Researcher: This site puts greasy helix side chains beside loops bearing a tryptophan, an asparagine and acidic groups, so a binder must cover nonpolar surface while satisfying polar neighbours. The target is a DUF2750 domain-containing protein from Paenibacillaceae, and the binder is an antibody Fv.

The target sequence is MFEECMDALGDNTRIYSLDESVRVIARLVFSFPFTNWGSIDWNSVERKIAIHDVDEIRKLDEFENENELLIIWDEMNLPVVESTLEKILNHFDDVEAVGFNTWIVNMEMNKLIEISHDGRITFGKYDGN

The starting design is VH: QVQLQESGPGLVKPSETLSLTCTVSGFTILFYALHWVRQAPGKGLEWLGVIRLLGITDYNTPFTSRLTISVDTSKNQFSLKLSSVTAADTAVYYCAREDEHYFEHWGQGTLVTVSS VL: EIVLTQSPDFQSVTPKEKVTITCRASQSVSTLLHWYQQKPDQSPKLLIKHASTLQSGIPSRFSGSGSGTDFTLTINSLEAEDAATYYCQQGYSDKSTFGQGTKLEIK

In silico complex, binder last:
């Protein structure tokens, strides 16, 4: 699953080291309101949109100036991966298939897509100070 | 798939430090609050403490001076250290994962006897 | 500290009877009260979550009710395999607590 995803994303993909990945995950958990059981607390996020189709993400102006995005999987021993929005969306099924929950987040950690294990996709903007 | 397993010495001498490790699998340890619970022989369940996201801990009040809970993300483990033990600390020790404020996933438990 | 007091401490029961166990919290825990079954030499097993939601795989003869401070676990038509110790637990506070337990034996 992971290796197939890396093949699909191709040349513009950076795989973080384990140490880098832990630091990125810590930034994610600090920047967004997480529950104690591995998901975003969407009740604490006012600016959010339910996504029903990947093409809805393509139409969002929110990512126009984002060059690289981070892919973070809730799966044991997987690294954080850096790619582009275009690559991620073109291979969305491969990205989604890797882990239990998946987060796609910008470098500033204020815009996030959660792909829940139950199939729900939510986009949100959050500035937690 | 989700599994927790306690490990550590079964016998600890009085006044020494009890040290246990919980090894987890099937989930990313960093995203979950993780608890220790114990049960003295013939007694009820006693909550000891939790380690939450970013390493934030909370301990049952009687244990705040003696208890340390820590996590090692690279090993998928979290640990308990209880200092200055007495016979009253003889118990089965459980690790558990929090889900929506309850404990669905428990380890098998490990008996620790405090004796000379 | 939120103290959970169960009643009764012990009950000897005949198969097929209805059993009721209560748990009273020293202050409101909303619906964040959960019930566990523990058999000898086993880990606790979740039965009821959030006061009244039956955990997957648990027989429908188990049910839970209550909110705030007063909670009840009911076993309709007790079976021999239900001989065990039952605990309530609150997840409302940052510091969780358990009731003292209720032991059920079969006559």
């Amino acid at each position: 699953m992971f290796e197939e995803c890396m093949d699909a994303l191709g040349d513009n993909t950076r795989i973080y080291s384990l140490d880098e990945s832990v630091r990125v995950i810590a930034r994610l958990v600090f920047s967004f309101p997480f529950t104690n059981w591995g998901s975003i607390d969407w009740n604490s996020v006012e600016r959010k949109i339910a996504i029903h189709d990947v093409d809805e993400i393509r139409k969002l102006d929110e990512f126009e100036n984002e060059n690289e995005l981070l892919i973070i999987w809730d799966e044991m021993n997987l690294p954080v991966v850096e790619s582009t929005l275009e690559k991620i969306l073109n291979h969305f099924d491969d990205v989604e298939a890797v882990g239990f929950n998946t987060w796609i987040v910008n470098m500033e950690m204020n815009k996030l897509i959660e792909i829940s294990h139950d199939g729900r996709i939510t986009f949100g903007k959050y500035d937690g100070n | 798939q989700v599994q927790l397993q306690e490990s550590g010495p079964g016998l600890v001498k009085p006044s020494e430090t009890l040290s246990l490790t919980c090894t987890v699998s099937g989930f990313t340890i960093l995203f979950y609050a993780l608890h220790w619970v114990r049960q003295a022989p013939g007694k009820g369940l006693e909550w000891l403490g939790v380690i939450r996201l970013l390493g934030i801990t909370d301990y049952n009040t009687p244990f705040t001076s003696r208890l340390t809970i820590s996590v090692d993300t690279s090993k998928n483990q979290f640990s308990l250290k209880l200092s200055s033990v007495t016979a009253a600390d003889t118990a089965v020790y459980y690790c558990a994962r929090e889900d929506e404020h309850y404990f669905e996933h428990w380890g098998q438990g490990t008996l620790v006897t405090v004796s000379s | 500290e939120i103290v959970l007091t169960q009643s009764p401490d012990f009950q000897s029961v005949t198969p097929k009877e209805k059993v009721t166990i209560t748990c009273r919290a020293s202050q409101s825990v909303s619906t964040l009260l959960h019930w566990y079954q523990q058999k000898p030499d086993q880990s606790p097993k979740l039965l009821i979550k959030h006061a009244s939601t039956l955990q997957s795989g648990i027989p429908s003869r188990f049910s839970g009710s209550g909110s705030g401070t007063d909670f009840t676990l009911t076993i309709n038509s007790l079976e021999a395999e239900d001989a065990a110790t039952y605990y309530c637990q609150q997840g409302y506070s940052d510091k969780s607590t358990f009731g003292q337990g209720t032991k059920l034996e079969i006559k």

Modeller: Every structure and binding outcome here is computed, and none is a laboratory measurement. H: and L: mark the antibody's heavy and light chains, and unprefixed residues belong to the target. Numbering runs sequentially along each chain.

Researcher: What does H:R52K do in CDR-H2?

Modeller: H:Arg52 only grazes Asn36. With lysine, the design is predicted to bind far better and becomes the incumbent, on which further mutations are made. H:Lys52 has no persistent target contact, so contacts don't explain the gain. Perhaps a slimmer cation fits better among the binding loops.

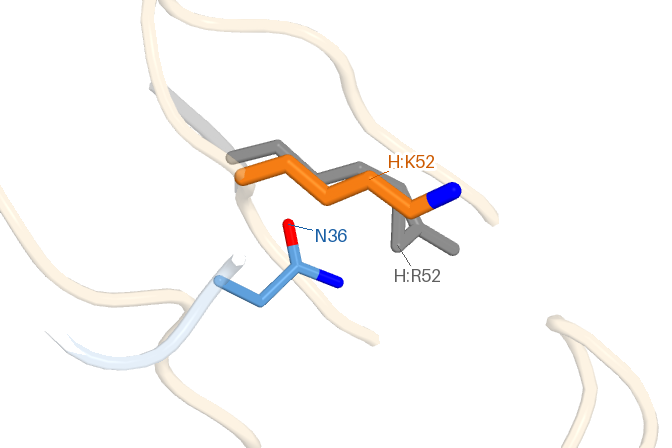
H:R52K beside Asn36, with the old side chain gray, the new one orange and target residues blue. Each close-up shows one of several predicted models, with close polar atoms joined by dashes; the discussion ignores those that don't recur across predictions.

Researcher: What about H:L53R/H:H101Y?

Modeller: H:Leu53 rests against Val29 and Asn36, and H:His101 against Trp37. The candidate scores below the incumbent and is dropped. Arginine keeps those neighbours, adds Phe34 and Thr35, and hydrogen-bonds to their backbones and to Asn36, while tyrosine stays on Trp37. Burying a charge may cost more than those bonds repay, though either mutation could be responsible.

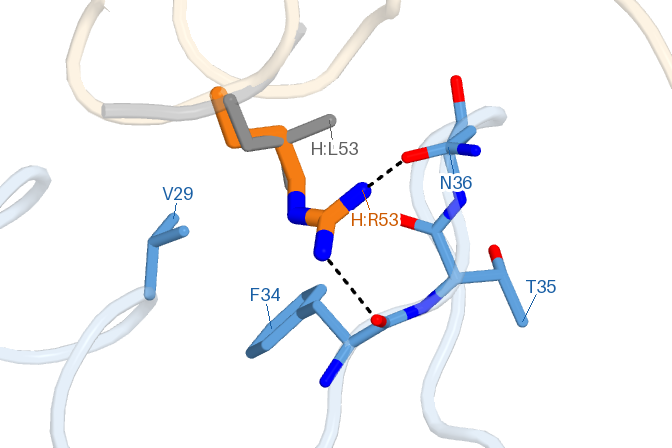
H:L53R with Val29, Phe34, Thr35 and Asn36.

Researcher: How does H:T28H/H:I56K fare?

Modeller: H:Thr28, in CDR-H1, hydrogen-bonds to Asp74 and the Glu75 backbone, while H:Ile56, in CDR-H2, has no lasting contact. The pair is superior by the score and becomes the incumbent. Histidine trades those bonds for contact with Ile25, and H:Lys56 stays clear of the target. A positive charge might suit this acidic protein from a distance, but neither mutation can be credited alone.

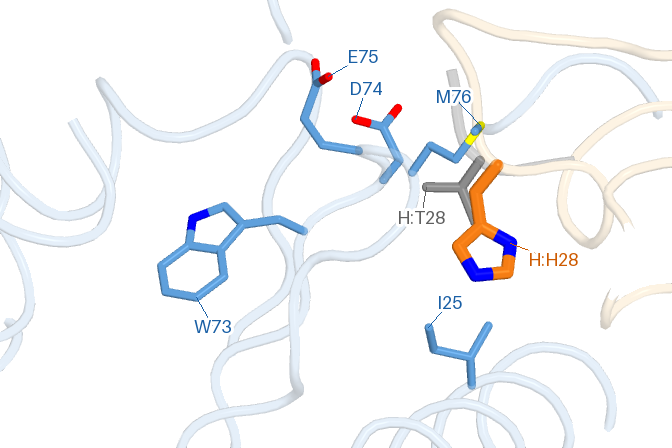
H:T28H near Ile25, Asp74 and Glu75.

Researcher: And H:K52Q/L:L32Y, across both chains?

Modeller: H:Lys52 now brushes Asn36, and L:Leu32, in CDR-L1, has no regular target partner. This candidate is less likely to bind, by the model, so the incumbent stays. Glutamine also brushes Asn36, and tyrosine finds no partner. The contacts offer no explanation, although the lost charge may matter.

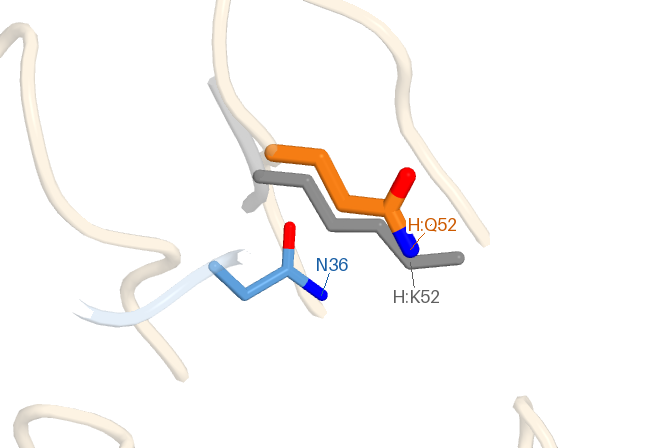
H:K52Q beside Asn36.

Researcher: What happens with H:E100M in CDR-H3?

Modeller: H:Glu100 lies against Trp37. Replacing it is predicted to be very harmful, and glutamate stays. Methionine still meets Trp37, but framework residue H:Ser25 loses contact with Met76. That distant loss suggests that glutamate helps set the loop's shape or the docking angle, which a greasier side chain need not preserve.

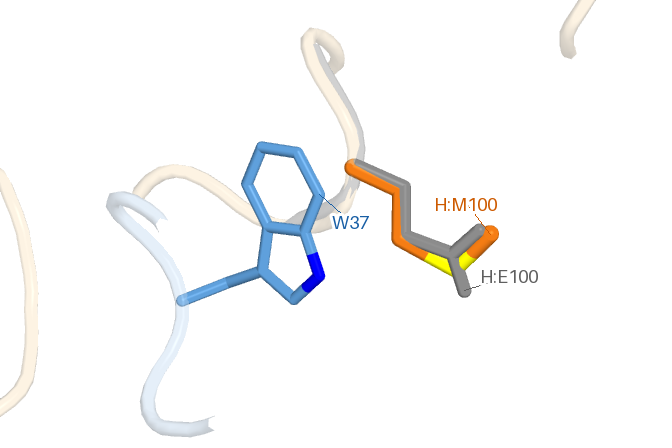
H:E100M beside Trp37.

Researcher: What comes of H:L30I/H:E100W?

Modeller: H:Leu30, in CDR-H1, touches Ile25 on the helix, and H:Glu100 touches Trp37. The pair scores far below the incumbent and is discarded. The complex cannot be placed reliably, so its contacts are unknown. Losing glutamate is a plausible cause, given the methionine result, but isoleucine's branching near the backbone could contribute.

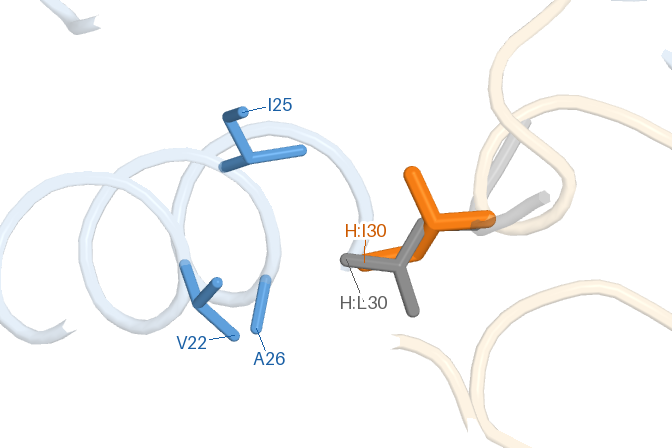
H:L30I with Val22, Ile25 and Ala26.

Researcher: How about H:L54V?

Modeller: H:Leu54, in CDR-H2, covers Val29 and Phe30 on the helix. The valine version is predicted to bind worse, so leucine remains. Valine reaches both residues, and H:Glu98 gains a hydrogen bond to Asn36. The shorter side chain probably fills this nonpolar patch less snugly, even with the same partners.

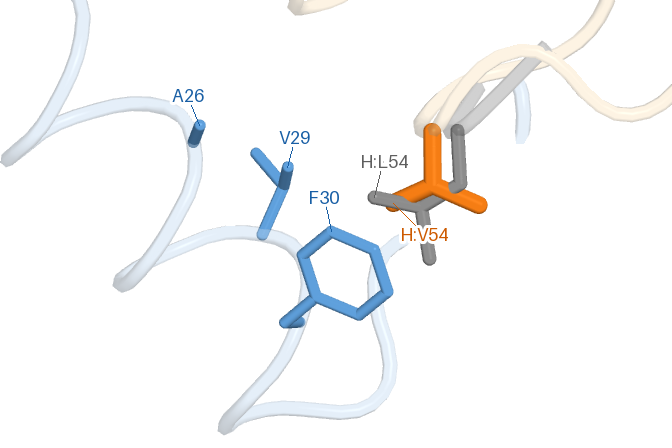
H:L54V with Ala26, Val29 and Phe30.

Researcher: Where does H:L53F/H:E98W land?

Modeller: H:Leu53 nestles among Val29, Phe34 and Asn36, and H:Glu98, in CDR-H3, also meets Asn36. The candidate is far inferior by the score and is set aside. No dependable binding arrangement emerges. Two large rings may crowd the Asn36 loop, though their effects cannot be separated.

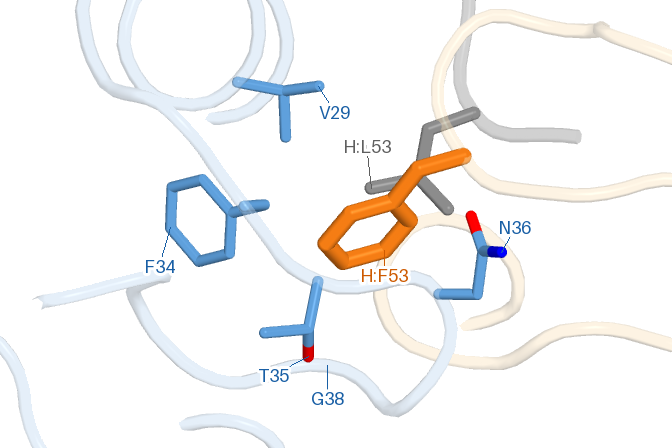
H:L53F near Val29, Phe34 and Asn36.

Researcher: What does H:Y32I/H:A33N do in CDR-H1?

Modeller: H:Tyr32 lies on Trp37 and Gly38, while H:Ala33 sits against Asn36, their backbones hydrogen-bonded. By the model, this candidate is far less likely to bind, and neither mutation is kept. Its placement is too uncertain to give contacts. Removing the ring could cost packing, while enlarging alanine could push the paired backbones apart.

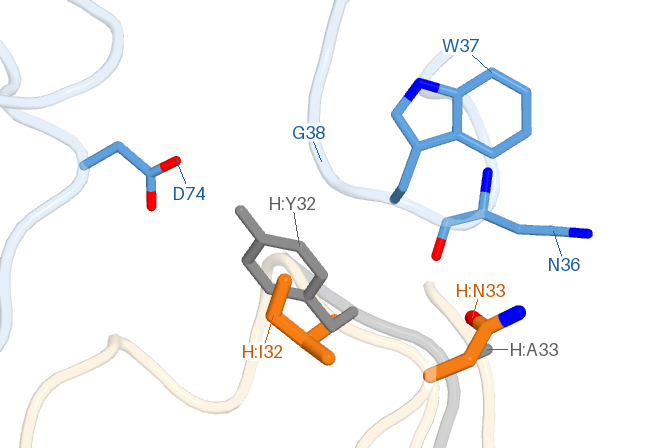
H:Y32I/H:A33N with Asn36, Trp37, Gly38 and Asp74.

Researcher: And H:H28W/H:A33Y?

Modeller: H:His28 contacts Ile25, and H:Ala33 makes that close approach to Asn36. Predicted binding is far worse, leaving the incumbent in place. Again there is no trustworthy geometry. Both candidates that enlarge H:Ala33 fare badly, which suggests little room there, but each carries another mutation.

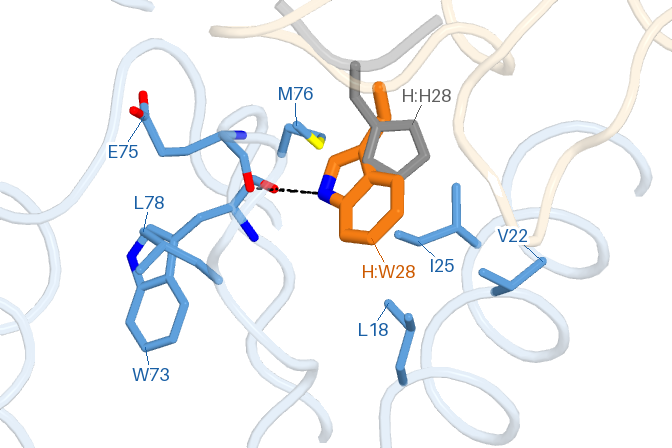
H:H28W near Val22, Ile25, Trp73 and Met76.

Researcher: What is the effect of H:L30M/H:F31T?

Modeller: H:Leu30 touches Ile25. H:Phe31 sits among Ile25, Leu28, Val29, Phe34, Asp74 and Trp103, with a backbone hydrogen bond to Gly38. The pair is predicted to be harmful and is not adopted. Methionine keeps Ile25 and adds Ala26, but threonine retains only the backbone bond. Emptying a largely hydrophobic pocket is the likelier cause, though it is not isolated.

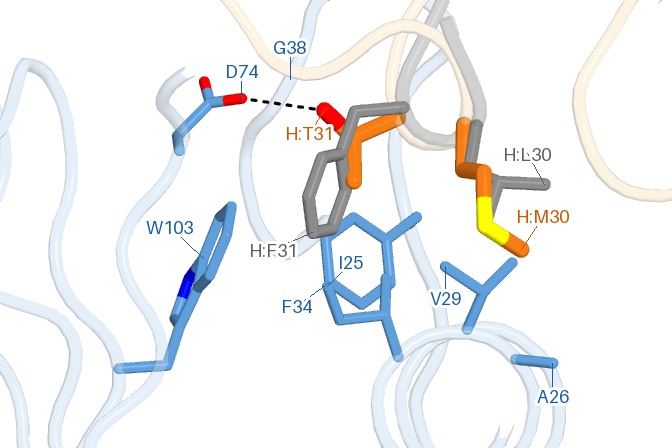
H:L30M/H:F31T near Ile25, Ala26, Val29, Phe34, Gly38 and Trp103.

Researcher: How does H:D99Y compare?

Modeller: H:Asp99, in CDR-H3, hardly reaches Trp37. The candidate scores about level with the incumbent, which stays. Tyrosine does settle against Trp37, but the added contact apparently brings little net benefit in this setting.

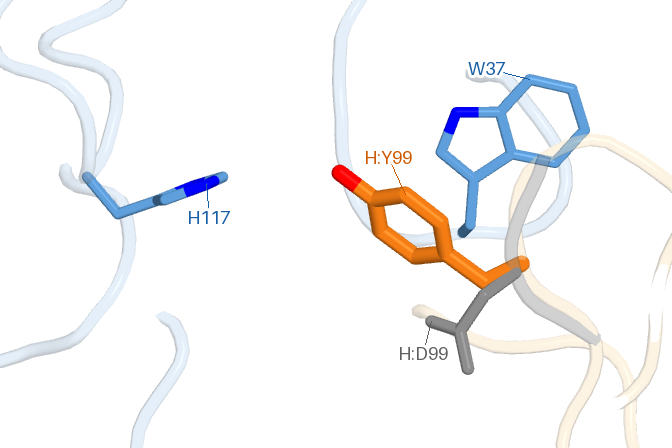
H:D99Y with Trp37 and His117.

Researcher: What about H:K52Q/H:L53K?

Modeller: H:Lys52 skims Asn36, and H:Leu53 contacts Val29, Phe34 and Asn36. This pair is inferior by the score and is dropped. Glutamine still skims Asn36. H:Lys53 keeps leucine's partners, adds Thr35 and hydrogen-bonds through its backbone to Asn36. Elsewhere, H:Ser25 loses Met76 and H:Glu98 loses Asn36. Moving the charge onto a partly greasy patch may be unfavorable, although both positions change together.

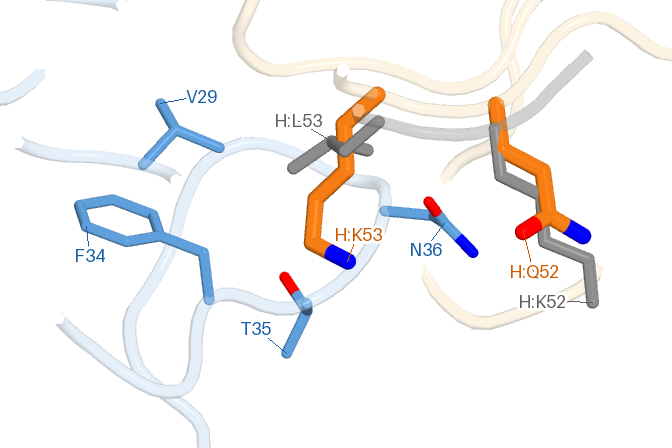
H:K52Q/H:L53K with Val29, Phe34, Thr35 and Asn36.

Researcher: What happens with H:H28T/H:D99Y?

Modeller: H:His28 leans on Ile25, and H:Asp99 just grazes Trp37. The candidate is predicted to bind better and becomes the incumbent. The restored threonine meets Asp74, hydrogen-bonds to it through its own backbone, and bonds to the Glu75 backbone. Tyrosine lies on Trp37. H:Leu30 gains Val22, and packing against Gly38 passes from H:Tyr32 to H:Phe31.

Since H:D99Y alone is neutral, threonine's polar contacts probably help, at least alongside tyrosine. That also hints that the earlier paired gain comes from H:I56K.

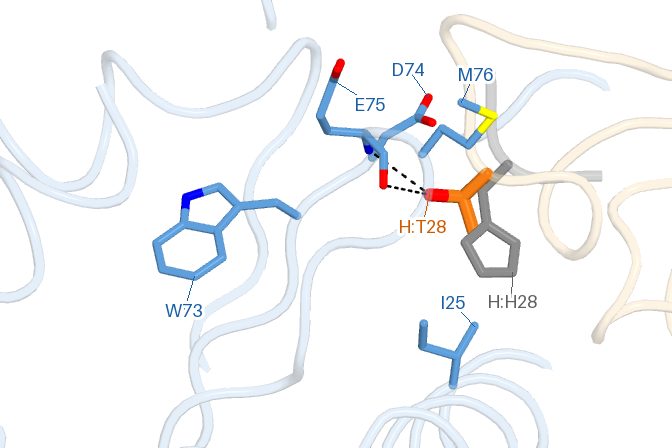
H:H28T near Ile25, Asp74 and Glu75.

Researcher: And H:Y99T?

Modeller: H:Tyr99 rests on Trp37. The swap is predicted to be harmless but no improvement, so tyrosine stays. Threonine makes only glancing contact with Trp37, and H:Tyr32 regains Gly38. With aspartate, tyrosine and threonine comparable in single swaps, this position seems tolerant.

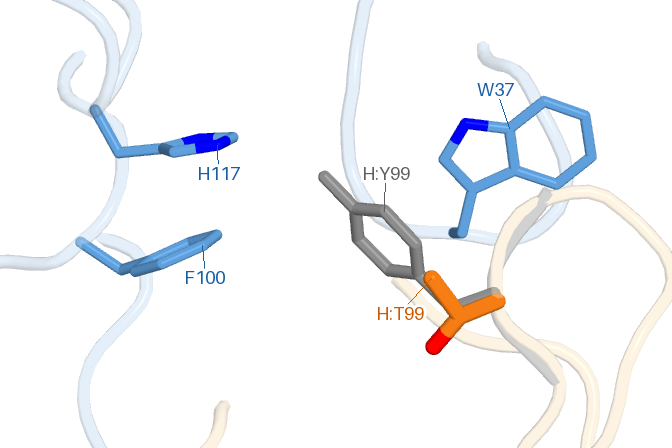
H:Y99T with Trp37, Phe100 and His117.

Researcher: How does H:K52Y fare?

Modeller: H:Lys52 has only marginal contact with Asn36. The candidate scores far below the incumbent, and lysine is retained. Tyrosine presses against Asn36, and H:Tyr32 regains Gly38, so more contact accompanies a poorer prediction. Taken with arginine and the glutamine pairs, this suggests a preference for a side chain that is both slender and positive.

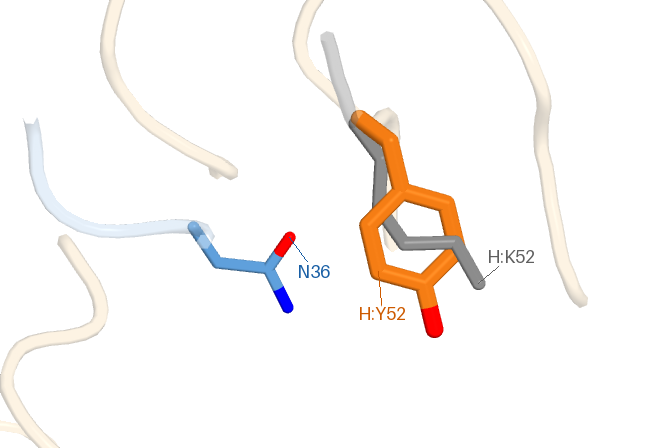
H:K52Y beside Asn36.

Researcher: What does H:H101G do?

Modeller: H:His101, in CDR-H3, flanks Trp37. With glycine, the design is less likely to bind, by the model, so histidine stays. Glycine scarcely reaches the tryptophan. Lost ring packing and a floppier loop are both plausible reasons.

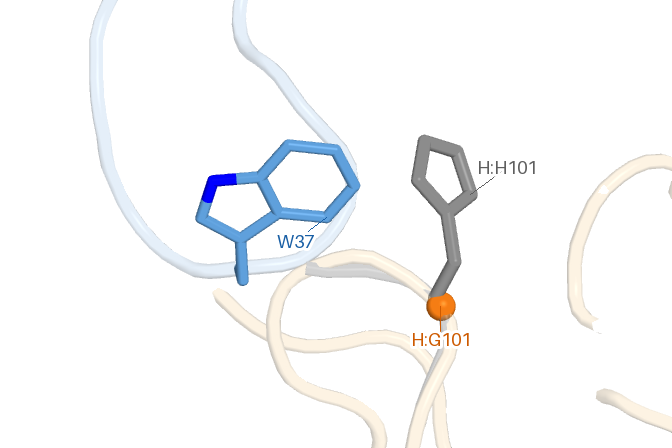
H:H101G beside Trp37.

Researcher: Which design is best overall?

Modeller: It carries H:R52K/H:I56K/H:D99Y, with H:Thr28 restored and the light chain unchanged. It is predicted to bind far better than the start, with a confidently modelled interface.

Its sequence is VH: QVQLQESGPGLVKPSETLSLTCTVSGFTILFYALHWVRQAPGKGLEWLGVIKLLGKTDYNTPFTSRLTISVDTSKNQFSLKLSSVTAADTAVYYCAREYEHYFEHWGQGTLVTVSS VL: EIVLTQSPDFQSVTPKEKVTITCRASQSVSTLLHWYQQKPDQSPKLLIKHASTLQSGIPSRFSGSGSGTDFTLTINSLEAEDAATYYCQQGYSDKSTFGQGTKLEIK

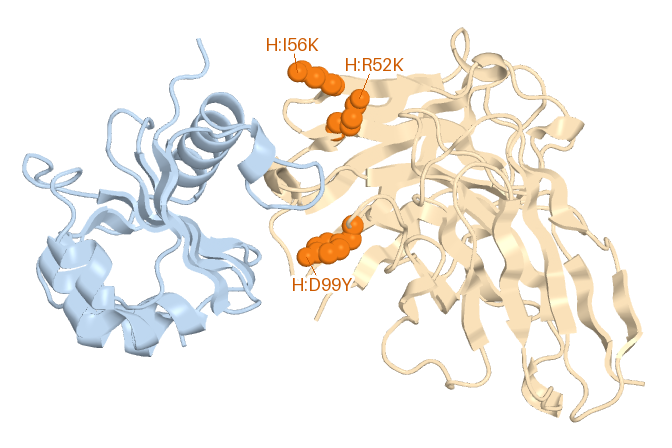
The final complex, with the target pale blue, the binder pale orange and side chains that differ from the start as orange spheres.

Researcher: What does this target want from a binder?

Modeller: The predictions favor a heavy-chain surface that covers the helix with nonpolar side chains. H:Phe31 fills the pocket reaching Phe34 and Trp103, H:Leu30 meets Val22 and Ile25, and H:Leu53 and H:Leu54 flank Val29. Around Trp37 they favor H:Tyr32, H:Glu100 and H:His101, while H:Tyr99 is replaceable.

At the polar margins, small H:Ala33 pairs its backbone with Asn36, H:Thr28 bonds to Asp74 and Glu75, and H:Tyr32 also bonds to Asp74. Framework residues H:Ser25 and H:Asn76 meet Met76. The clearest predicted gain is H:Lys52, despite its minimal contact, and H:Lys56 may help too.

The predictions argue against bulk in place of H:Lys52, hydrophobic replacements for H:Glu100, and trimming H:Leu54 or H:His101. Less certainly, because the mutations come in pairs, they discourage enlarging H:Ala33, removing the rings of H:Phe31 or H:Tyr32, and replacing H:Leu53 with a cation or a ring. Extra contacts alone are a poor guide to predicted binding at this site.